# Side-chain replacements in a nanobody modelled against a DUF1330 protein

The target was a DUF1330 domain-containing protein from Betaproteobacteria, possibly a single domain of it.

Target sequence: MSVKIIGLIRLKDPAAFETYRSQVGATVERYRGSIVARGAVDKTWWNELPCAPFEAYVELSFPSAEDADRWATSPEYQALVPVRTAAMDLMLFRVVG

Starting nanobody (the binder), numbered sequentially along the chain: QVQLQESGGGLVQAGGSLRLSCTVSGRILGSYLIGWFRQAAGKGREFVAAMIWRGDKTYHTDSVKGRFTISKDSAKNTMYLQMNSLKPEDTAVYYCAHYRWWGSFTKAEEYTNWGQGTQVTVSS

Computed backbone of the complex, before any changes:
């Protein structure tokens, strides 16, 4: 069963964000995933969760939950965590459906 | 809708200083990044400097680094570009704009909500 991963991003450093973005796609593809959507928040109608504001979102797709887990824990992706942490505050989660 | 208005331009002698203002109005969700660009006669818009409103992170193009300083006054919703040691090559119309994320923050096409611009002229 394919799975989706949703990222909600509050940006801290646009230069670090460019570096992260230039490298993250290859790590996703290495583990059989793809980046299927990106966006910037244009309007918020309601915010009824106690959630800090975020400005961007990303959506990934993987053929299976196992592939997604392998990517998330992979040496290739984990090497990007320092620059990711400099670039953003991130909530990243997997959904089924 | 974010709206931006520049002010503070003028005529100044080489070596002088000038402070530009970018006043932000309207609603902005979360943090925002405001960039300064300049356009010399017959040229495209060139990235000058940028700042994230949520923090103190700033960026400058190499030719202005050490001479220009970007800052903010949150009470006035205003961002400033302090320009010191001005050179004739700094002569341009200066614009501020709102970065839309996901592209290079140094590229003008990744910005929206441009102000009207303010002229800076540096005489030799």
């Amino acid at each position: 069963m394919s799975v989706k991963i949703i990222g909600l991003i509050r940006l801290k450093d646009p230069a670090a964000f460019e570096t992260y973005r230039s490298q993250v796609g290859a790590t996703v593809e290495r583990y059989r995933g793809s980046i299927v959507a990106r966006g910037a928040v244009d309007k918020t109608w309601w915010n009824e969760l106690p959630c800090a504001p975020f400005e961007a979102y990303v959506e990934l797709s993987f053929p299976s939950a196992e592939d997604a887990d392998r990517w998330a824990t992979s040496p290739e992706y984990q090497a990007l965590v320092p620059v990711r942490t400099a670039a953003m505050d991130l909530m990243l989660f997997r959904v089924v459906g | 809708q974010v709206q931006l208005q520049e002010s503070g331009g003028g005529l100044v002698q080489a070596g002088g200083s000038l402070r530009l203002s970018c006043t932000v109005s309207g609603r902005i969700l979360g943090s925002y990044l405001i960039g300064w660009f300049r356009q010399a006669a017959g040229k495209g818009r060139e990235f000058v400097a940028a700042m994230i409103w949520r923090g103190d992170k700033t960026y400058h193009t190499d030719s202005v680094k050490g001479r220009f300083t970007i800052s903010k006054d949150s009470a006035k919703n205003t961002m400033y570009l302090q320009m010191n040691s001005l050179k004739p090559e700094d002569t341009a119309v200066y614009y501020c704009a709102h970065y839309r994320w996901w592209g290079s923050f140094t590229k003008a096409e990744e910005y929206t909500n441009w102000g009207q611009g303010t002229q800076v002229t540096v005489s030799s």

All structures and binding outcomes described here were computed rather than measured.

## 1. Ser31→Val and Phe105→Asp

The binder replacements Ser31→Val in CDR1 and Phe105→Asp in CDR3 were predicted to weaken binding. Ser31 had made a backbone hydrogen bond to target Glu55. Phe105 had rested on the target's helical Pro14, Ala15 and Glu18, with a backbone hydrogen bond to Glu18. The variant could not be placed reliably on the target. A carboxylate near Glu18 may have been repelled, although the replacements were not tested separately. The starting design remained the running best.

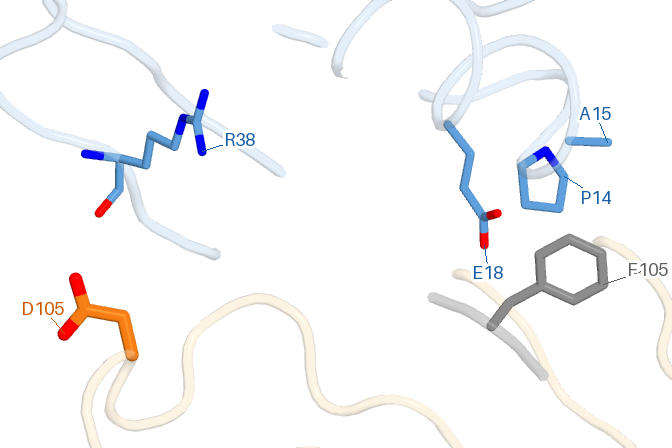
Phe105→Asp, with the variant laid onto the earlier pose, showing the old side chain in gray, the new in orange, and target Pro14, Ala15, Glu18 and Arg38 in blue. Throughout, dashed lines are the polar contacts of just the one model drawn; the discussion ignores those that don't recur across predictions.

## 2. Ile52→Met and Trp101→Leu

With Ile52→Met in CDR2 and Trp101→Leu in CDR3, the modelled interface improved. Ile52 had touched target Lys12 and Pro14, whereas the longer, flexible methionine reached Leu11 and Pro14, a plausible hydrophobic match. Leu101 exchanged tryptophan's contact with target Leu11 for Ala40 and kept Glu55. Binder Leu29 also met target Asp42, and binder Arg54 formed a salt bridge with Glu55. Both replacements entered the running best, their separate contributions unknown.

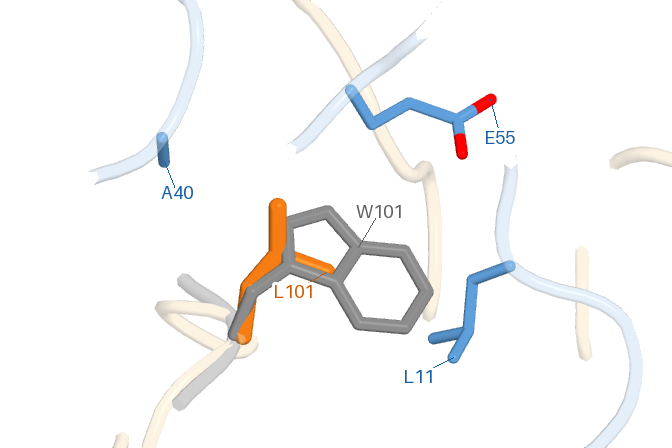
Trp101→Leu beside target Leu11, Ala40 and Glu55.

## 3. Tyr59→Val and Leu101→Tyr

Tyr59→Val in CDR2 and Leu101→Tyr left predicted binding essentially unchanged. Tyr59 had hydrogen-bonded to target Asp13 and lain against Pro14, but the short valine only grazed Pro14 and Ala15. Tyr101 traded target Ala40 and Glu55 for the nonpolar Leu11, Phe17 and Ala56. Gains at one position may have offset losses at the other. Neither replacement was kept.

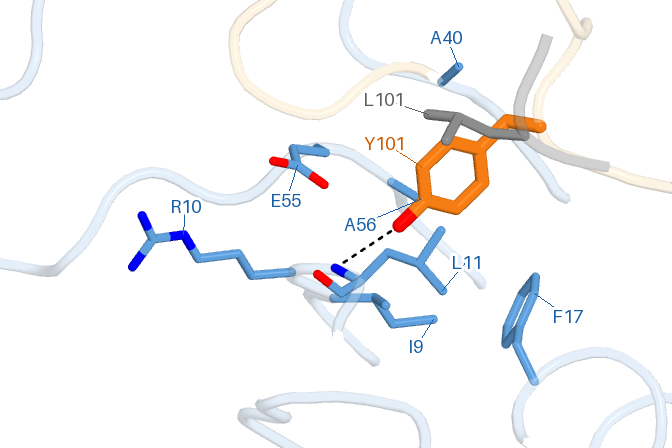
Leu101→Tyr among target residues including Leu11, Phe17, Ala40, Glu55 and Ala56.

## 4. Arg100→Ile

The CDR3 replacement Arg100→Ile scored about level with the running best in silico. Arginine had only brushed target Ala40, and isoleucine found no lasting partner, which suggested that this side chain contributed little to the interface. A new hydrogen bond from binder Arg27 to the backbone of target Asp42 brought no evident benefit. Arg100 was retained.

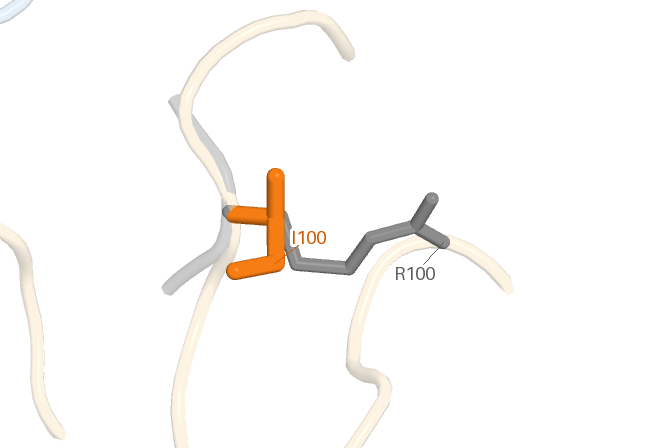
Arg100→Ile, with no target residue close enough to be drawn.

## 5. Tyr59→Leu and Ser104→Leu

Together, Tyr59→Leu and the CDR3 replacement Ser104→Leu were predicted to strengthen binding. Tyr59 and Ser104 had hydrogen-bonded to target Asp13 and Glu18, respectively. Both leucines instead settled on the target helix, Leu59 against Ala15 and Glu18, and Leu104 against Glu18, Arg21 and Ser22. Even charged side chains have nonpolar stems, and covering these may have been worth more than the exposed hydrogen bonds. Binder Leu101 also gained a backbone hydrogen bond to target Arg38, while binder Trp102 lost its packing against Arg21 and Arg38. The pair was carried forward.

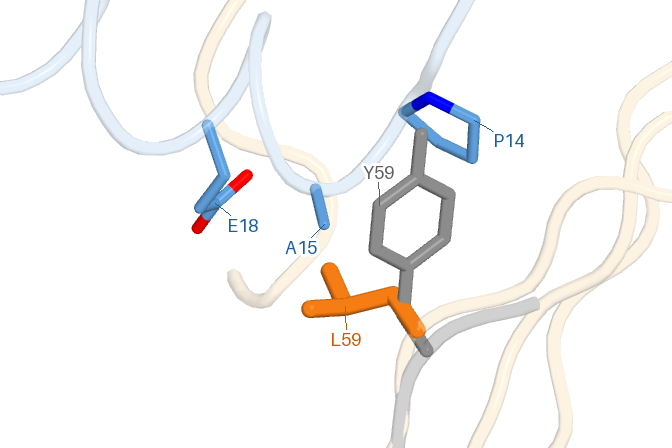
Tyr59→Leu near target Pro14, Ala15 and Glu18, with the old binder laid onto the new pose.

## 6. Leu101→Trp and Phe105→Glu

The modelled interface deteriorated sharply with Leu101→Trp and Phe105→Glu. Leu101 had supplied the backbone hydrogen bond to target Arg38, and Phe105 had by then been nestled among target Leu11, Pro14, Phe17 and Glu18. No dependable binding geometry emerged for the variant. As in step 1, an acid had been introduced at a largely hydrophobic spot beside a target glutamate, though the bulky tryptophan may also have contributed. Both replacements were discarded.

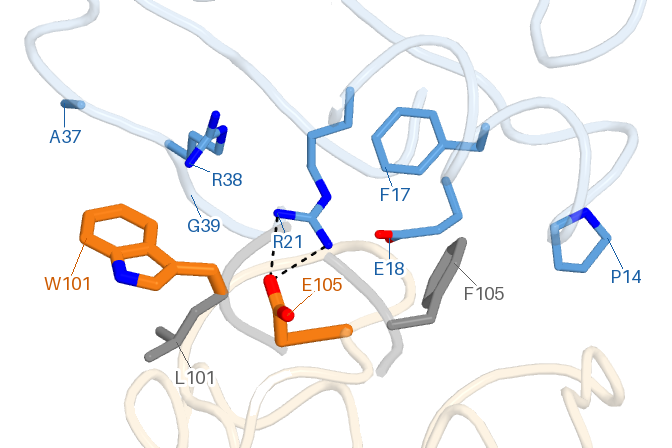
Phe105→Glu and Leu101→Trp with target residues including Pro14, Phe17, Glu18, Arg21 and Arg38.

## 7. Leu104→Phe

Leu104→Phe underperformed the running best in silico. The ring lay on the same target residues as leucine: Glu18, Arg21 and Ser22. Nearby, binder Leu101 lost its hydrogen bond to target Arg38, and binder Trp102 shifted from Leu11 and Glu55 toward Arg38. The cost may therefore have arisen in how the rest of CDR3 sat. Leu104 stayed.

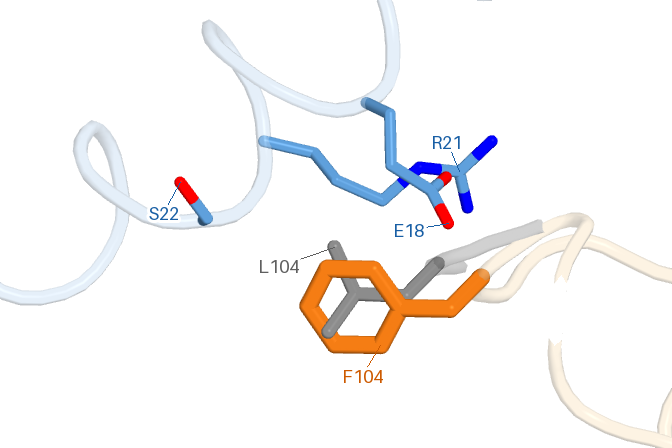
Leu104→Phe against target Glu18, Arg21 and Ser22.

## 8. Leu104→Trp

Predicted binding was about the same after Leu104→Trp. The indole also covered target Glu18, Arg21 and Ser22, so bulk alone could not explain the phenylalanine result. The bond from binder Leu101 to target Arg38 disappeared again, but new hydrogen bonds, from binder Tyr32 to target Glu55 and from binder Gly103 to target Arg21, may have compensated. The running best stood.

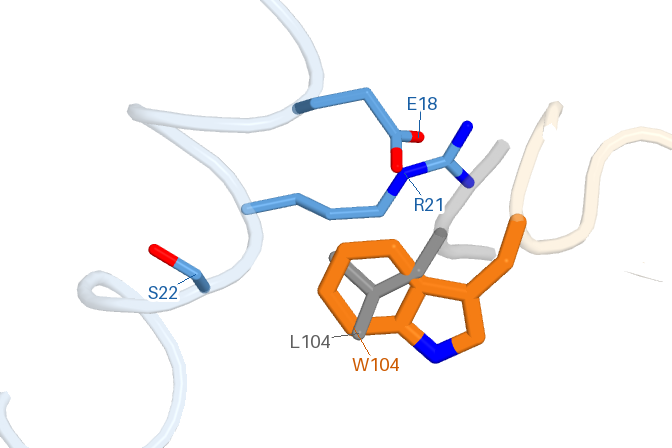
Leu104→Trp against target Glu18, Arg21 and Ser22.

## 9. Tyr99→Phe and Phe105→Trp

A variant combining Tyr99→Phe and Phe105→Trp, both in CDR3, scored far below the running best in silico. Tyr99 had only skimmed target Phe17, and Phe99 made no persistent contact. Trp105 kept target Leu11, Pro14 and Glu18 but lost Phe17. The binder shifted, and its Met52 came away from target Leu11, Lys12 and Pro14. The indole may have been too large for this site, although the missing Tyr99 hydroxyl could also have mattered. Neither replacement was adopted.

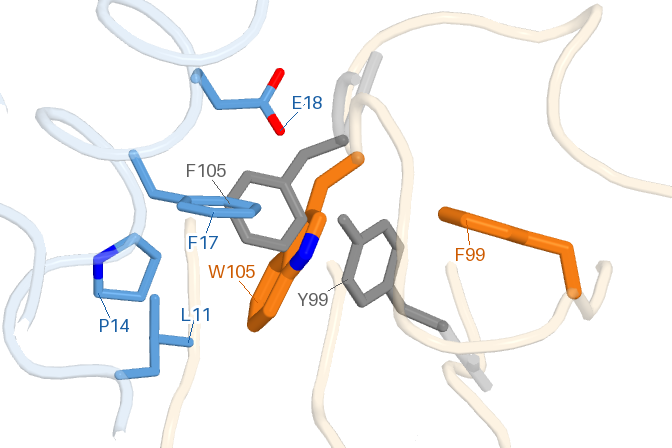
Phe105→Trp and Tyr99→Phe with target Leu11, Pro14, Phe17 and Glu18.

## 10. Phe105→Ile

On its own, Phe105→Ile was predicted to strengthen binding greatly. Isoleucine kept the contacts with target Pro14 and Phe17 and the backbone hydrogen bond to Glu18, while giving up phenylalanine's packing against Leu11 and Glu18. Additional contacts thus did not account for the gain. A compact, branched hydrophobe may simply have fitted against the helix with less strain. This variant became the running best.

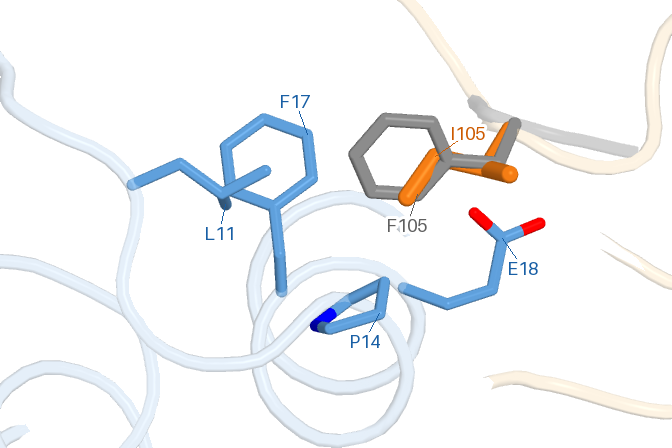
Phe105→Ile beside target Leu11, Pro14, Phe17 and Glu18.

## 11. Met52→Gly and Ile105→Phe

Predicted binding was much reduced by Met52→Gly with Ile105→Phe. Glycine, having no side chain, forfeited methionine's packing on target Leu11, Lys12 and Pro14, and binder Arg54 and Lys57 lost their packing on target Arg10 and Asp13, respectively. Phe105 regained contact with target Glu18 but undid the favorable replacement of step 10. That reversal could explain much of the decline, leaving the cost of glycine uncertain. Met52 and Ile105 were retained.

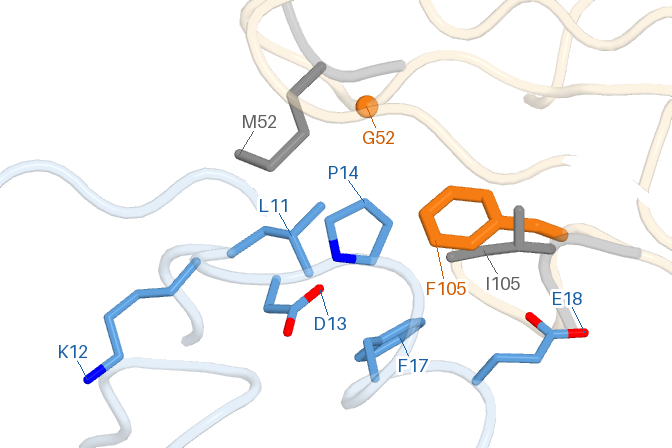
Ile105→Phe and Met52→Gly with target Leu11, Lys12, Asp13, Pro14, Phe17 and Glu18.

## 12. Tyr32→Val and Thr58→Ala

The pairing of Tyr32→Val in CDR1 with Thr58→Ala in CDR2 outperformed the running best in silico. Tyr32 had lacked a stable partner in that design, whereas valine lay against Leu11 and Glu55 on the target's strands. Position 58 remained at the fringe of target Pro14 and Ala15, and binder Leu29 and Ser31 lost their packing on target Asp42 and Glu55, respectively. Valine's hydrophobic contact was a plausible source of the gain, but it was not isolated. Both replacements were carried forward.

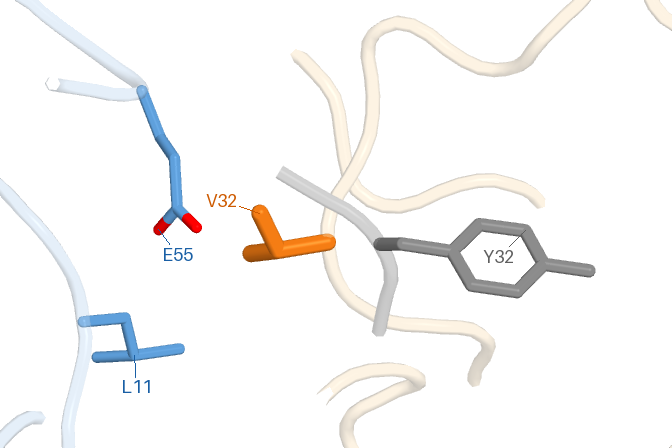
Tyr32→Val beside target Leu11 and Glu55.

## 13. Arg100→Tyr and Thr106→Tyr

Arg100→Tyr and Thr106→Tyr in CDR3 were predicted to weaken binding severely. Tyr100 lost arginine's marginal contact with target Ala40. Thr106 had rested on target Glu18 and hydrogen-bonded to it through both backbone and side chain, whereas Tyr106 scarcely reached it. Since position 100 had tolerated isoleucine, losing threonine's short, well-placed hydroxyl seemed the likelier cause. The variant was set aside.

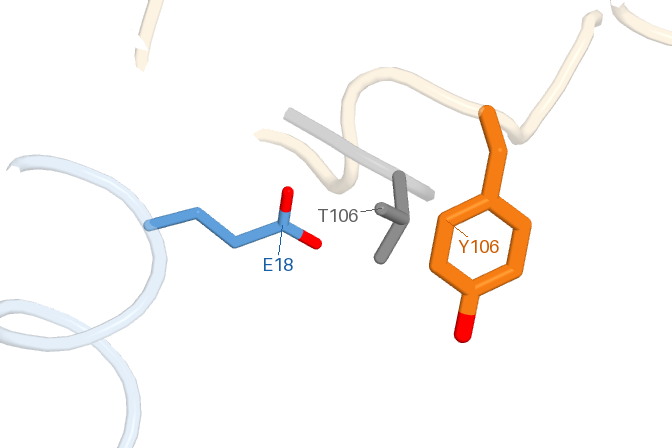
Thr106→Tyr near target Glu18.

## 14. Leu104→Arg and Glu110→Phe

With Leu104→Arg and Glu110→Phe in CDR3, the design scored below the running best in silico. Arg104 preserved leucine's packing on target Glu18, Arg21 and Ser22 and added a salt bridge to Glu18. Phe110, however, could not reproduce glutamate's salt bridge to target Arg38, and binder Leu101 lost its bond to that residue too. The new ion pair apparently did not offset these losses, perhaps because it lay close to the target's positive Arg21. Neither replacement was kept.

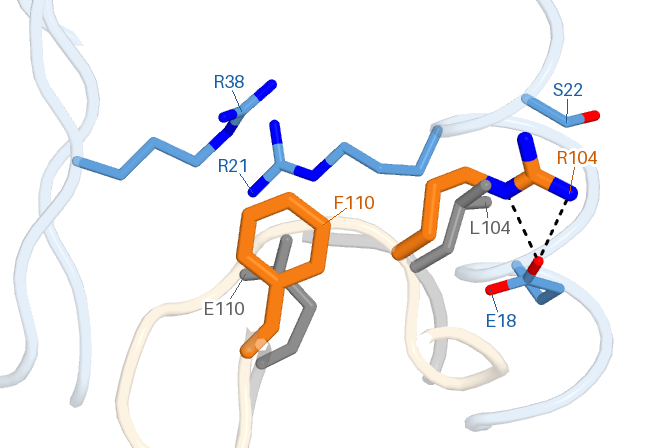
Leu104→Arg and Glu110→Phe with target Glu18, Arg21, Ser22 and Arg38.

## 15. Arg54→Ala and Leu104→Val

Arg54→Ala in CDR2 together with Leu104→Val underperformed heavily in silico. Despite the nearby like charge, Arg54 had lain against target Arg10, hydrogen-bonded to the Leu11 backbone and formed a salt bridge with Glu55. Alanine preserved none of this. The shorter Val104 kept target Arg21 but no longer reached Glu18 or Ser22. Either truncation could have been costly, and new hydrogen bonds from binder Ser31 to target Glu55 did not compensate. The running best was unchanged.

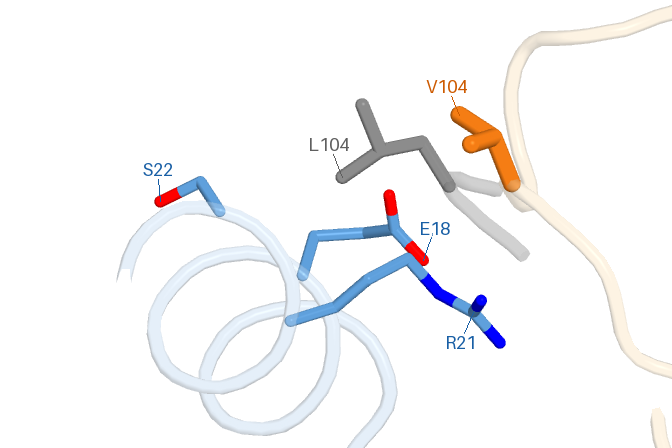
Leu104→Val near target Glu18, Arg21 and Ser22.

## 16. Leu59→Tyr and Leu104→Ser

After Leu59→Tyr and Leu104→Ser, which reversed step 5, the modelled interface deteriorated markedly. Tyr59 recovered its hydrogen bond to target Asp13 and still touched Ala15, but lost Pro14 and Glu18. Ser104 gave up leucine's coverage of the helix and only grazed target Glu18. The binder moved, and its Leu101 lost the bond to target Arg38. The result again supported the leucines as a pair, and both were retained.

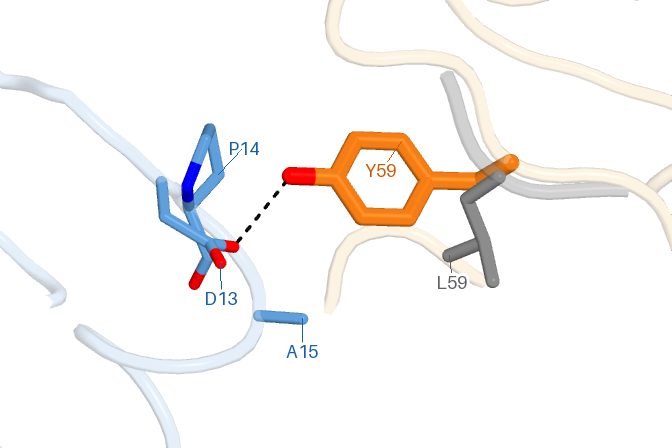
Leu59→Tyr near target Asp13, Pro14 and Ala15, with the old binder laid onto the new pose.

## Overall best design

The design from step 12 was the best overall, scoring far above the start in silico with a confidently predicted interface. It carried Tyr32→Val, Ile52→Met, Thr58→Ala, Tyr59→Leu, Trp101→Leu, Ser104→Leu and Phe105→Ile.

Its sequence was: QVQLQESGGGLVQAGGSLRLSCTVSGRILGSVLIGWFRQAAGKGREFVAAMMWRGDKALHTDSVKGRFTISKDSAKNTMYLQMNSLKPEDTAVYYCAHYRLWGLITKAEEYTNWGQGTQVTVSS

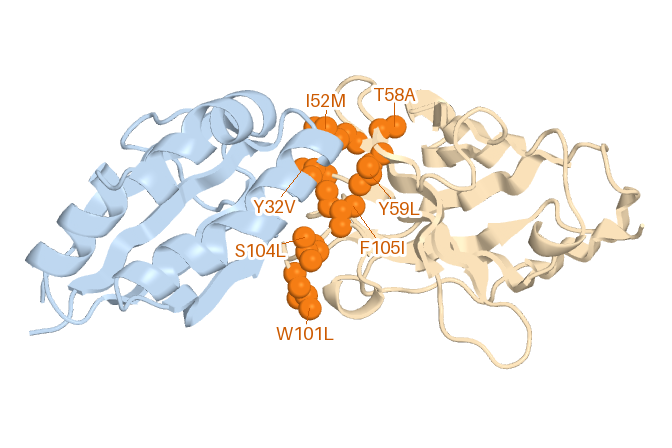
The whole final complex, with the target in pale blue, the binder in pale orange and side chains that differ from the start as orange spheres.

## What the predictions favored for this target

The predictions favored medium-sized aliphatic side chains along the target helix from Pro14 to Ser22. The clearest case was isoleucine at binder position 105, against target Pro14 and Phe17, supported by the leucine pair at 59 and 104. Binder Met52 and Val32 covered target Leu11, and Leu101 offered its backbone to Arg38, though each entered alongside another replacement. Binder Trp102 spanned target Ile9, Leu11, Phe17, Ala40, Glu55 and Ala56 and appeared central, but was never varied.

Around this packing, the favored designs kept specific polar partners: binder Thr106 for target Glu18, Arg54 for Glu55 and the Leu11 backbone, and Glu110 for Arg38. Every variant that removed one fared worse in silico, always with a second replacement present. Position 100 appeared to contribute little.

The predictions argued against phenylalanine at binder positions 104 and 105. On the evidence of paired replacements only, they also disfavored acids or tryptophan at 105, tyrosine at 106, and short side chains at 52, 54 and 104. Larger residues and longer lists of contacts were no guarantee of stronger predicted binding.